# Nanobody recognition of a charged helical surface on a DUF3253 domain-containing protein

A surface rich in arginine and glutamate poses an awkward chemical problem. Opposite charges lie side by side, so a group that attracts one may repel the next, and burying either costs favorable interactions with water. The site examined here, on a DUF3253 domain-containing protein, is a largely helical surface of this kind, interspersed with leucine and alanine.

Target sequence: MSSLPPRPSPERLAEEILRQTAARGPGGSICPSEVARALAPEEQWRSLMTPVRQAALRLQKEGRVEILRKGKPVPAEEVRGVIRLRAPHAA

Starting nanobody: QVQLVESGGGLVQSGDSLRLSCTASGRPIRSLGLGWYRQAPGKRRELVADISIGGETNYADSVKGRFTISRDNTKDTVYLQMNSLKPEDTAVYYCNALDVATSPLYWGKGTQVTVSS

Residues are numbered sequentially along each chain, without an antibody numbering scheme. All structures and effects on binding are computational predictions rather than measurements.

Initially, the nanobody's CDR2 loop meets target residues S9, R12, E15, A38 and L39, while CDR3 reaches E15, L18, R19, A22, A23 and R64. The backbone of G33, in CDR1, hydrogen-bonds to the target's R19. Each candidate carries mutations in the nanobody and is compared with the parent, the best design up to that point.

## The surroundings of target R19

The first candidate combines L34→N in CDR1 with N96→Y in CDR3. L34 only grazes the target's R19, whereas N96 hydrogen-bonds to it. Predicted binding is essentially unchanged, and the parent is kept. N34 has no persistent contact, but Y96 and framework L47 lie against R19, and framework Y37 hydrogen-bonds to it. These gains may be offset by the loss of bonds from G33 to R19 and from E56 to target S9, and by nanobody R44 approaching the like-charged target R24.

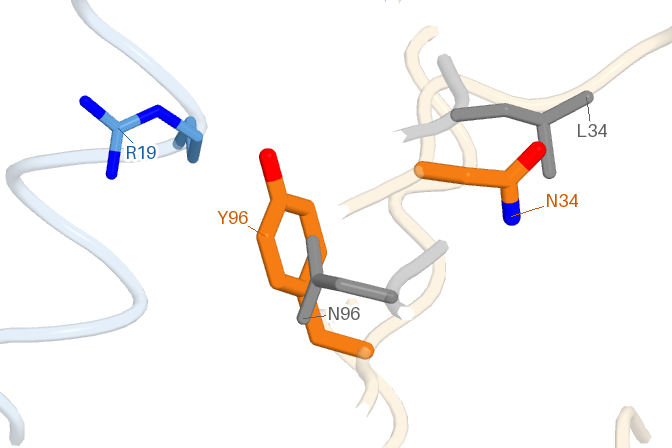
N96→Y and L34→N near target R19, with old side chains in gray, new ones in orange and target residues in blue. Only one of the repeated predictions is pictured each time, with dashes for its possible hydrogen bonds; the text goes by what most predictions agree on, which may be fewer bonds.

S52→T in CDR2 is next paired with N96→D, changing a serine that rests on target R12 and the asparagine bonded to R19. The candidate scores far below the parent, and no reliable binding mode emerges. Aspartate might seem a natural partner for arginine, but its effect cannot be separated from that of the branched threonine.

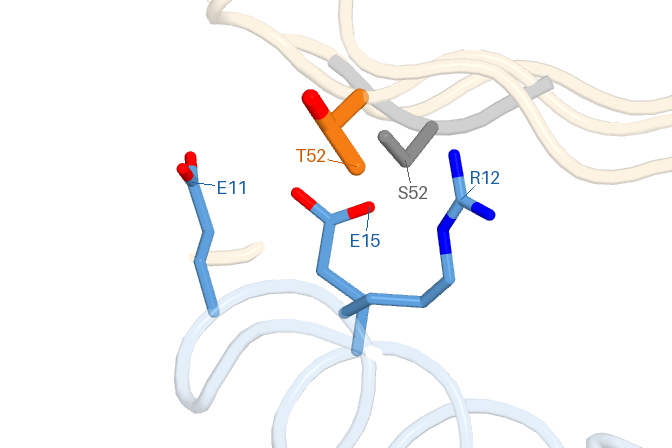
S52→T with target E11, R12 and E15.

G35→W in CDR1 and T102→F in CDR3 put aromatic rings at positions that only brush target R19 and R64, respectively. Computed binding goes down sharply, leaving the complex poorly defined. A faint contact need not imply free space, and either ring may be too large.

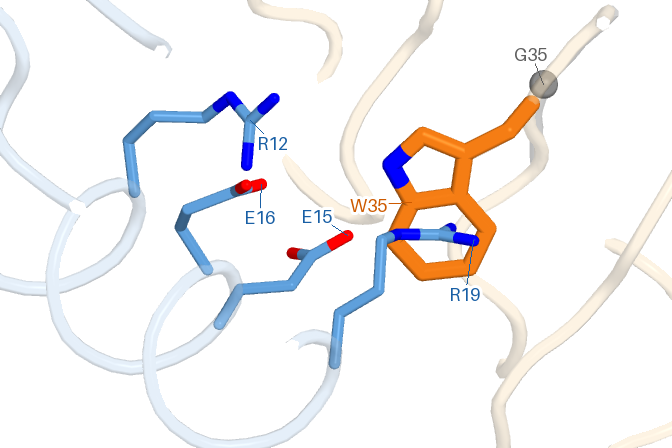
G35→W overlaid on the parent's pose, with target R12, E15, E16 and R19.

## CDR3 and the flanking CDR2 contacts

V100→A and S103→H both alter CDR3. V100 lies against target E15 and bonds to R64 through its backbone, while S103 also hydrogen-bonds to R64. Predicted binding is much weaker. H103 finds target L18, A22 and A87 and hydrogen-bonds to T21 and the L18 backbone. However, A100 keeps only its backbone bond, and neither H103 nor A101 now bonds to R64. The new contacts apparently fail to replace those lost at E15 and R64.

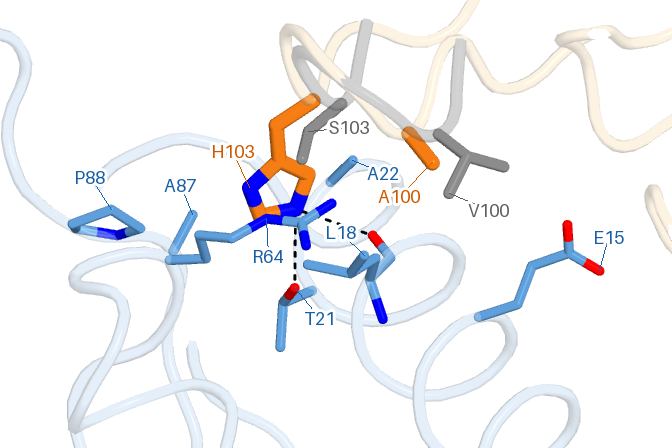
S103→H and V100→A with target E15, L18, T21, A22, R64, A87 and P88.

The single mutation S52→Y enlarges the CDR2 residue that rests on target R12. This candidate ranks far worse and has no dependable placement on the target. The ring seems to be poorly accommodated among its present neighbors.

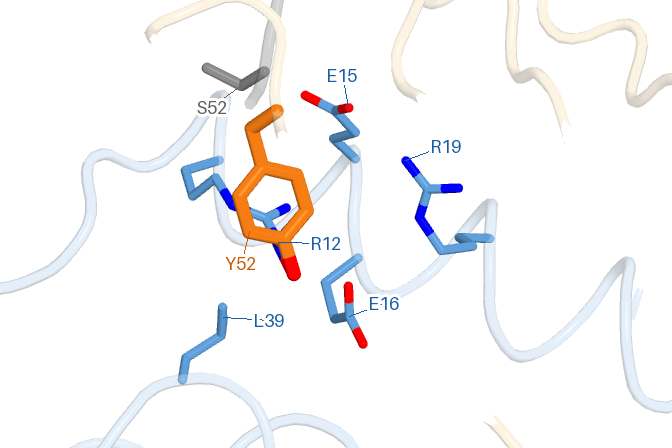
S52→Y with target R12, E15, E16, R19 and L39.

G35→D and S103→D introduce acids near two target arginines: G35 lightly touches R19, and S103 hydrogen-bonds to R64. Predicted binding is greatly reduced, with no credible complex. Opposite charges help only when the geometry repays the cost of shedding water, and one or both aspartates may miss that condition.

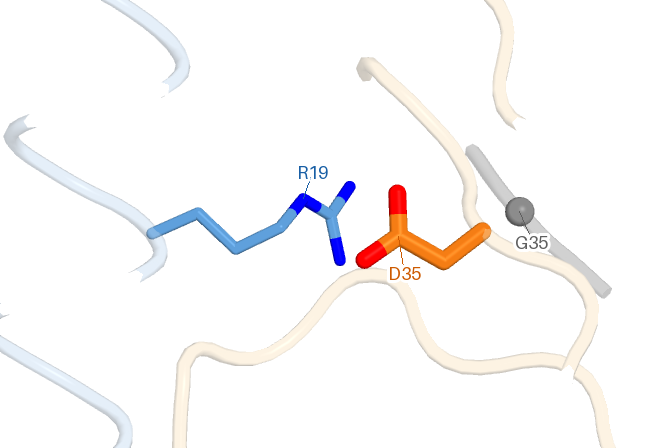
G35→D overlaid on the parent's pose, with target R19.

In CDR3, A101→Q changes a residue whose backbone bonds to target R64, and L105→Y replaces the leucine covering A22 and A23. The pair scores well below the parent, and its orientation is uncertain. A flat tyrosine may suit the alanine patch less well than leucine, although the glutamine could equally be responsible.

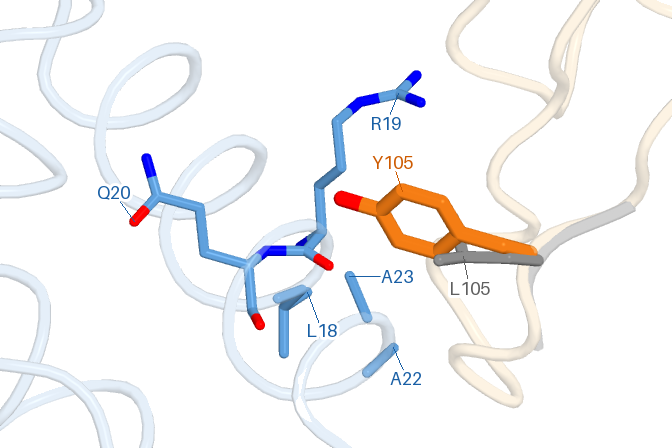
L105→Y overlaid on the parent's pose, with target L18, R19, Q20, A22 and A23.

N58→T in CDR2 accompanies L98→F in CDR3. N58 hydrogen-bonds to the backbone of target A38 and touches L39, while L98 sits against L18 and R19. Computed binding drops steeply, and the nanobody has no well-defined position. Threonine may fall short of A38, or phenylalanine may fit the leucine's space badly.

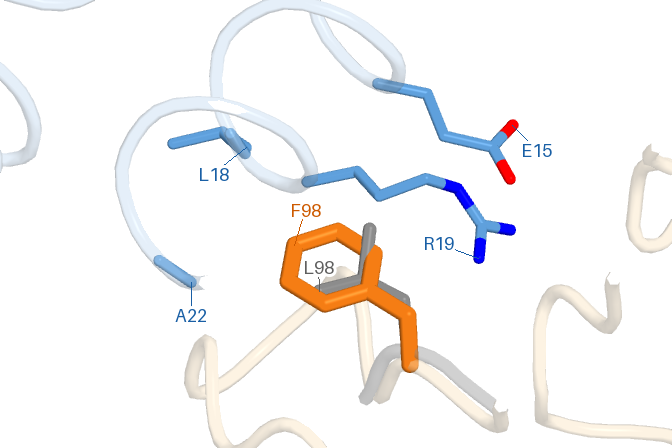
L98→F with target E15, L18, R19 and A22.

## CDR2 opposite target R12, E15 and E16

I53→V removes one carbon from a residue that hydrogen-bonds to target E15 through its backbone. Predicted binding is stronger, and this candidate becomes the parent. V53 makes the same bond, so the contacts do not explain the gain.

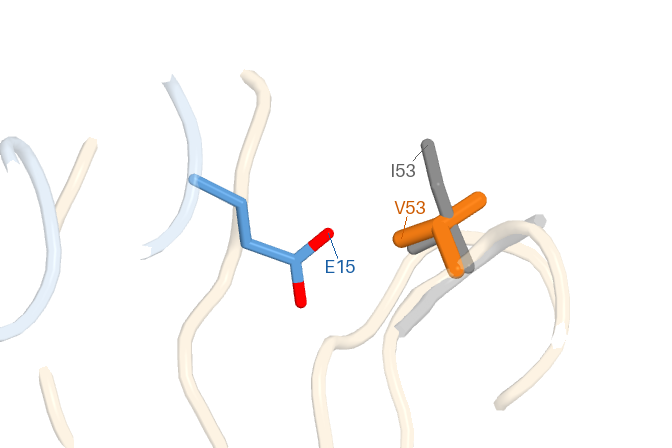
I53→V with target E15.

S52→Y is then tested alongside V53, in a parent whose serine only skims target R12 and E15. It scores far below that parent and yields no reliable complex. Trimming the adjacent residue is evidently not enough to accommodate the ring.

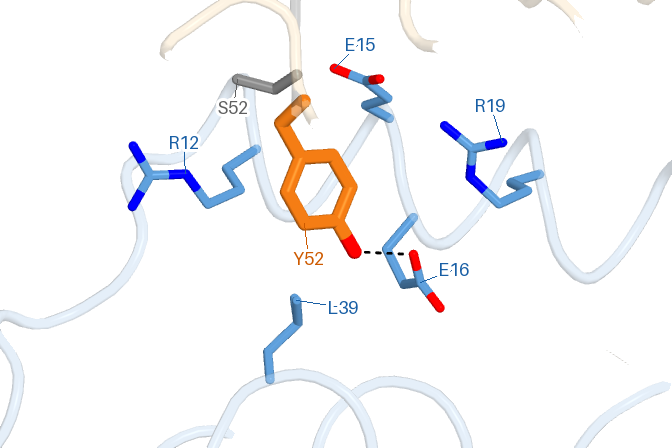
S52→Y with target R12, E15, E16, R19 and L39.

E56→D shortens a glutamate that lies along target R12 and hydrogen-bonds to the side chain and backbone of S9. Predicted binding is much weaker, and the arrangement of the partners is unresolved. Since the charge is conserved, the extra methylene of glutamate probably matters for reach or packing.

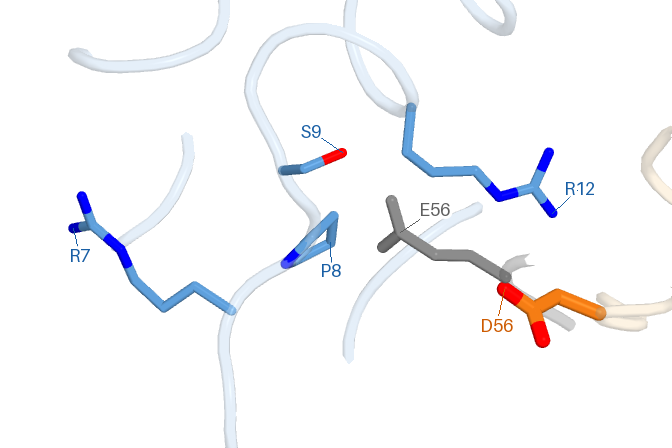
E56→D with target R7, P8, S9 and R12.

Another candidate joins D50→L with S52→Y. D50 forms a salt bridge with target R12 but also lies near the like-charged E16, and S52 makes only glancing contact with R12 and E15. Computed binding goes up, and both mutations enter the parent. L50 rests on R19, while Y52 spreads over R12, E15, E16 and L39 and hydrogen-bonds to E16. Nanobody Y37 gains a hydrogen bond to R19, the T57 backbone gains one to R12, and V53 now presses against E15. The bonds from G33 to R19 and from E56 to S9 disappear.

Only D50→L distinguishes this candidate from the preceding tyrosine variant, so the value of Y52 depends on position 50. Removing the aspartate plausibly relieves repulsion with E16 and gives the ring a less polar neighbor, at the price of a salt bridge.

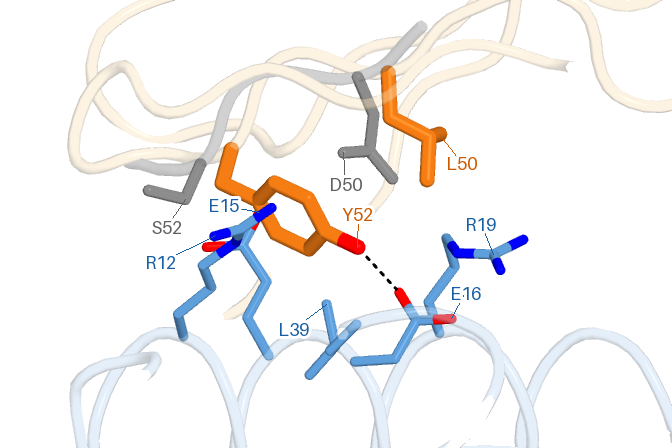
S52→Y and D50→L with target R12, E15, E16, R19 and L39.

## Side-chain packing along the target helix

E56→D is now combined with L105→H. In this parent E56 simply lies against target R12, and L105 covers A22 and A23. The candidate ranks much worse, without a trustworthy binding mode. The polar histidine may be a poor match for alanine methyl groups, but E56→D was damaging alone in the earlier parent and could account for the result.

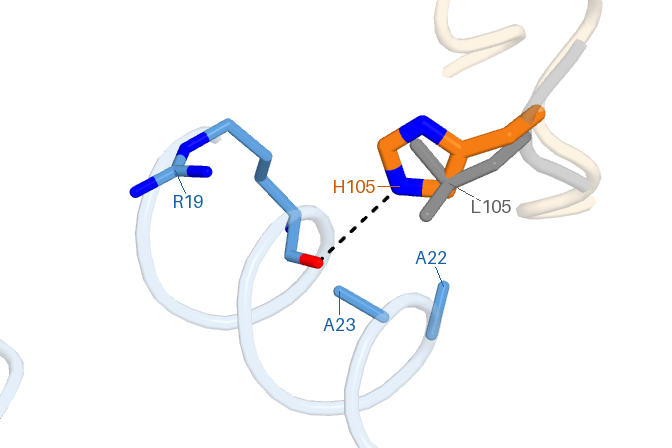
L105→H with target R19, A22 and A23.

L98→Y places an aromatic residue where CDR3 meets target L18 and R19. Predicted binding is sharply reduced, and no convincing complex forms. Together with the earlier candidate containing F98, this suggests that a rigid ring fits poorly here.

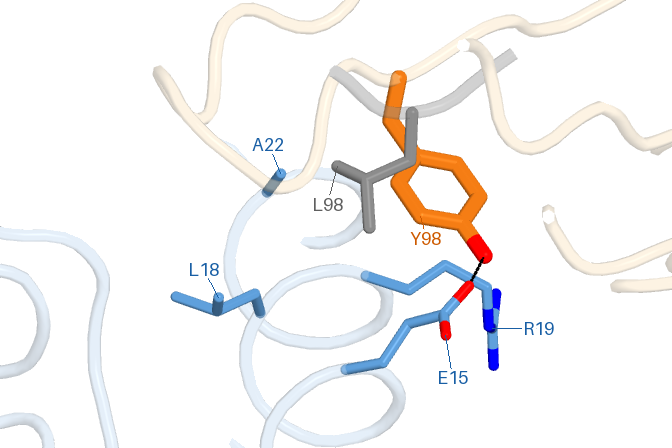
L98→Y with target E15, L18, R19 and A22.

L50→T and Y52→D make CDR2 smaller and more polar, replacing the leucine on target R19 and the tyrosine spanning R12, E15, E16 and L39. Computed binding falls a long way, and the nanobody's placement becomes uncertain. The likely costs are lost packing surface and a new negative charge close to the target's glutamates.

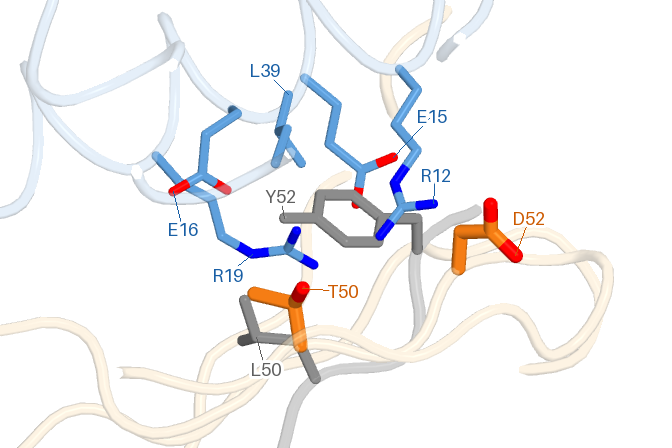
Y52→D and L50→T with target R12, E15, E16, R19 and L39.

L98→A cuts the side chain that meets target L18 and R19 back to a methyl group. It scores far below the parent, with no settled orientation. Because both larger and smaller residues fare badly, this position appears to need leucine's size and shape.

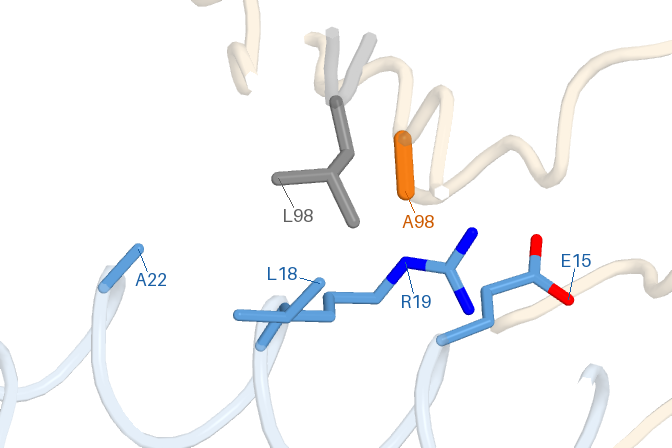
L98→A with target E15, L18, R19 and A22.

Y52→S restores the original serine in place of the broadly contacting tyrosine, while T57→I changes a residue whose backbone bonds to target R12. Predicted binding is considerably weaker. S52 reaches only R12, I57 has no lasting contact, and V53 loses its packing against E15, as does N58 its bond to A38. E56 regains its bonds to S9 and L47 touches A38, apparently without compensating. The result is consistent with an important role for Y52, though I57 may share responsibility.

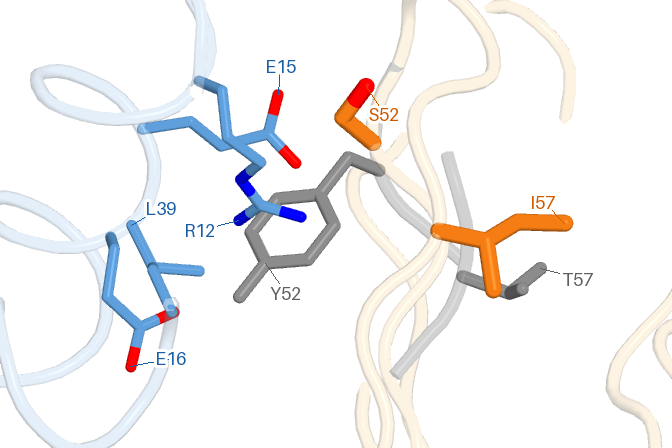
Y52→S and T57→I with target R12, E15, E16 and L39.

## The margins of the interface

L34→T in CDR1 and P104→K in CDR3 alter residues that have no persistent target contact in this parent. Predicted binding is improved, and both mutations are carried forward. Neither new side chain engages the target steadily, but L98 extends its contact to E15, while A101 loses its backbone bond to R64. An indirect change in loop shape is plausible, although the contacts neither establish the cause nor single out one mutation.

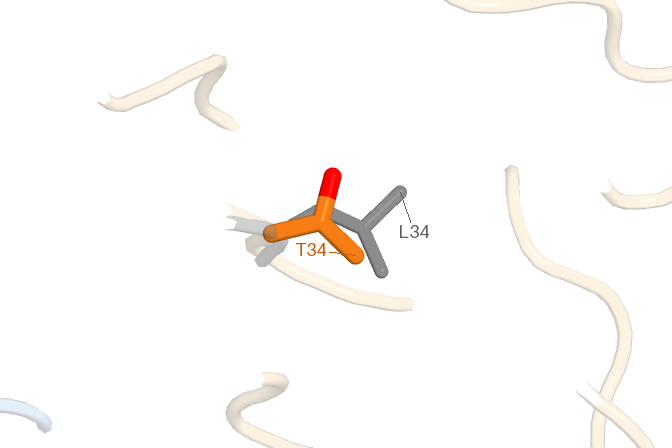
L34→T, with no target residue near enough to be drawn.

T57→Q and S103→L replace the CDR2 residue whose backbone bonds to target R12 and the CDR3 serine bonded to R64. The candidate ranks far worse than the parent. Q57 preserves the backbone bond, and L103 lies against L18, R64 and P88 without hydrogen-bonding. G33 bonds to R19 again, and E56 gains a hydrogen bond to S9 and a salt bridge with R12, while L98 leaves E15. Losing the serine's bond may outweigh these additions, but the two mutations are not separated.

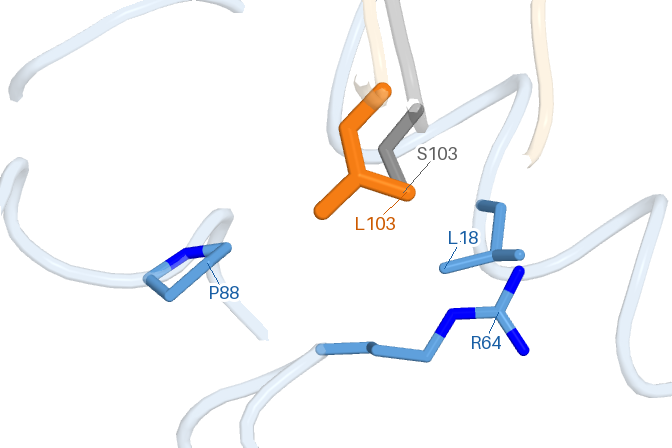
S103→L with target L18, R64 and P88.

## Requirements of the site

The best design carries L34→T, D50→L, S52→Y, I53→V and P104→K. It ranks far better than the starting nanobody, and its interface is predicted with confidence.

Final nanobody: QVQLVESGGGLVQSGDSLRLSCTASGRPIRSLGTGWYRQAPGKRRELVALIYVGGETNYADSVKGRFTISRDNTKDTVYLQMNSLKPEDTAVYYCNALDVATSKLYWGKGTQVTVSS

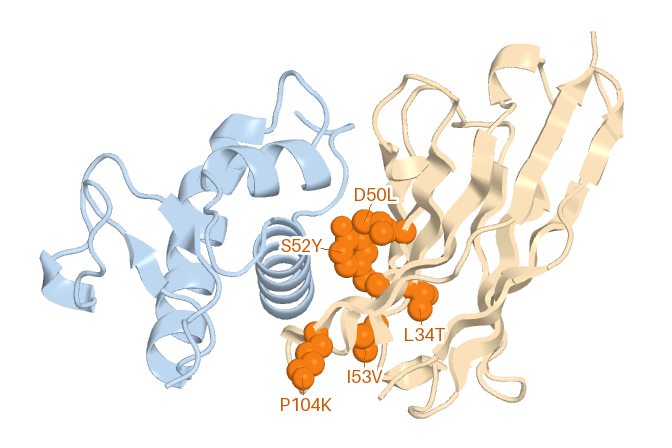
The final complex, with the target in pale blue, the nanobody in pale orange and side chains that differ from the start as orange spheres.

The predictions favor covering this charged helix with uncharged side chains, supported by well-placed hydrogen bonds. In CDR2, that means leucine at 50 against target R19, together with tyrosine at 52 across R12, E15, E16 and L39. Valine is preferred to isoleucine at 53, beside E15, and glutamate to aspartate at 56, beside R12. The T57 backbone, N58 and framework Y37 supply hydrogen bonds to R12, the A38 backbone and R19, respectively.

In CDR3, the predictions favor leucine at 98, against target E15, L18 and R19. They also support keeping V100 on E15, the small polar S103 bonded to R64 and L105 over A22 and A23, although these were changed only in pairs. T34 and K104 help as a pair, without steady target contact.

The features to avoid are aspartate at 50 beside Y52, a shortened acid at 56, and aromatic or very small residues at 98. Less certainly, the predictions disfavor replacing G35 or adding acids merely because an arginine is near. Extra contacts, even a salt bridge, do not by themselves imply stronger predicted binding.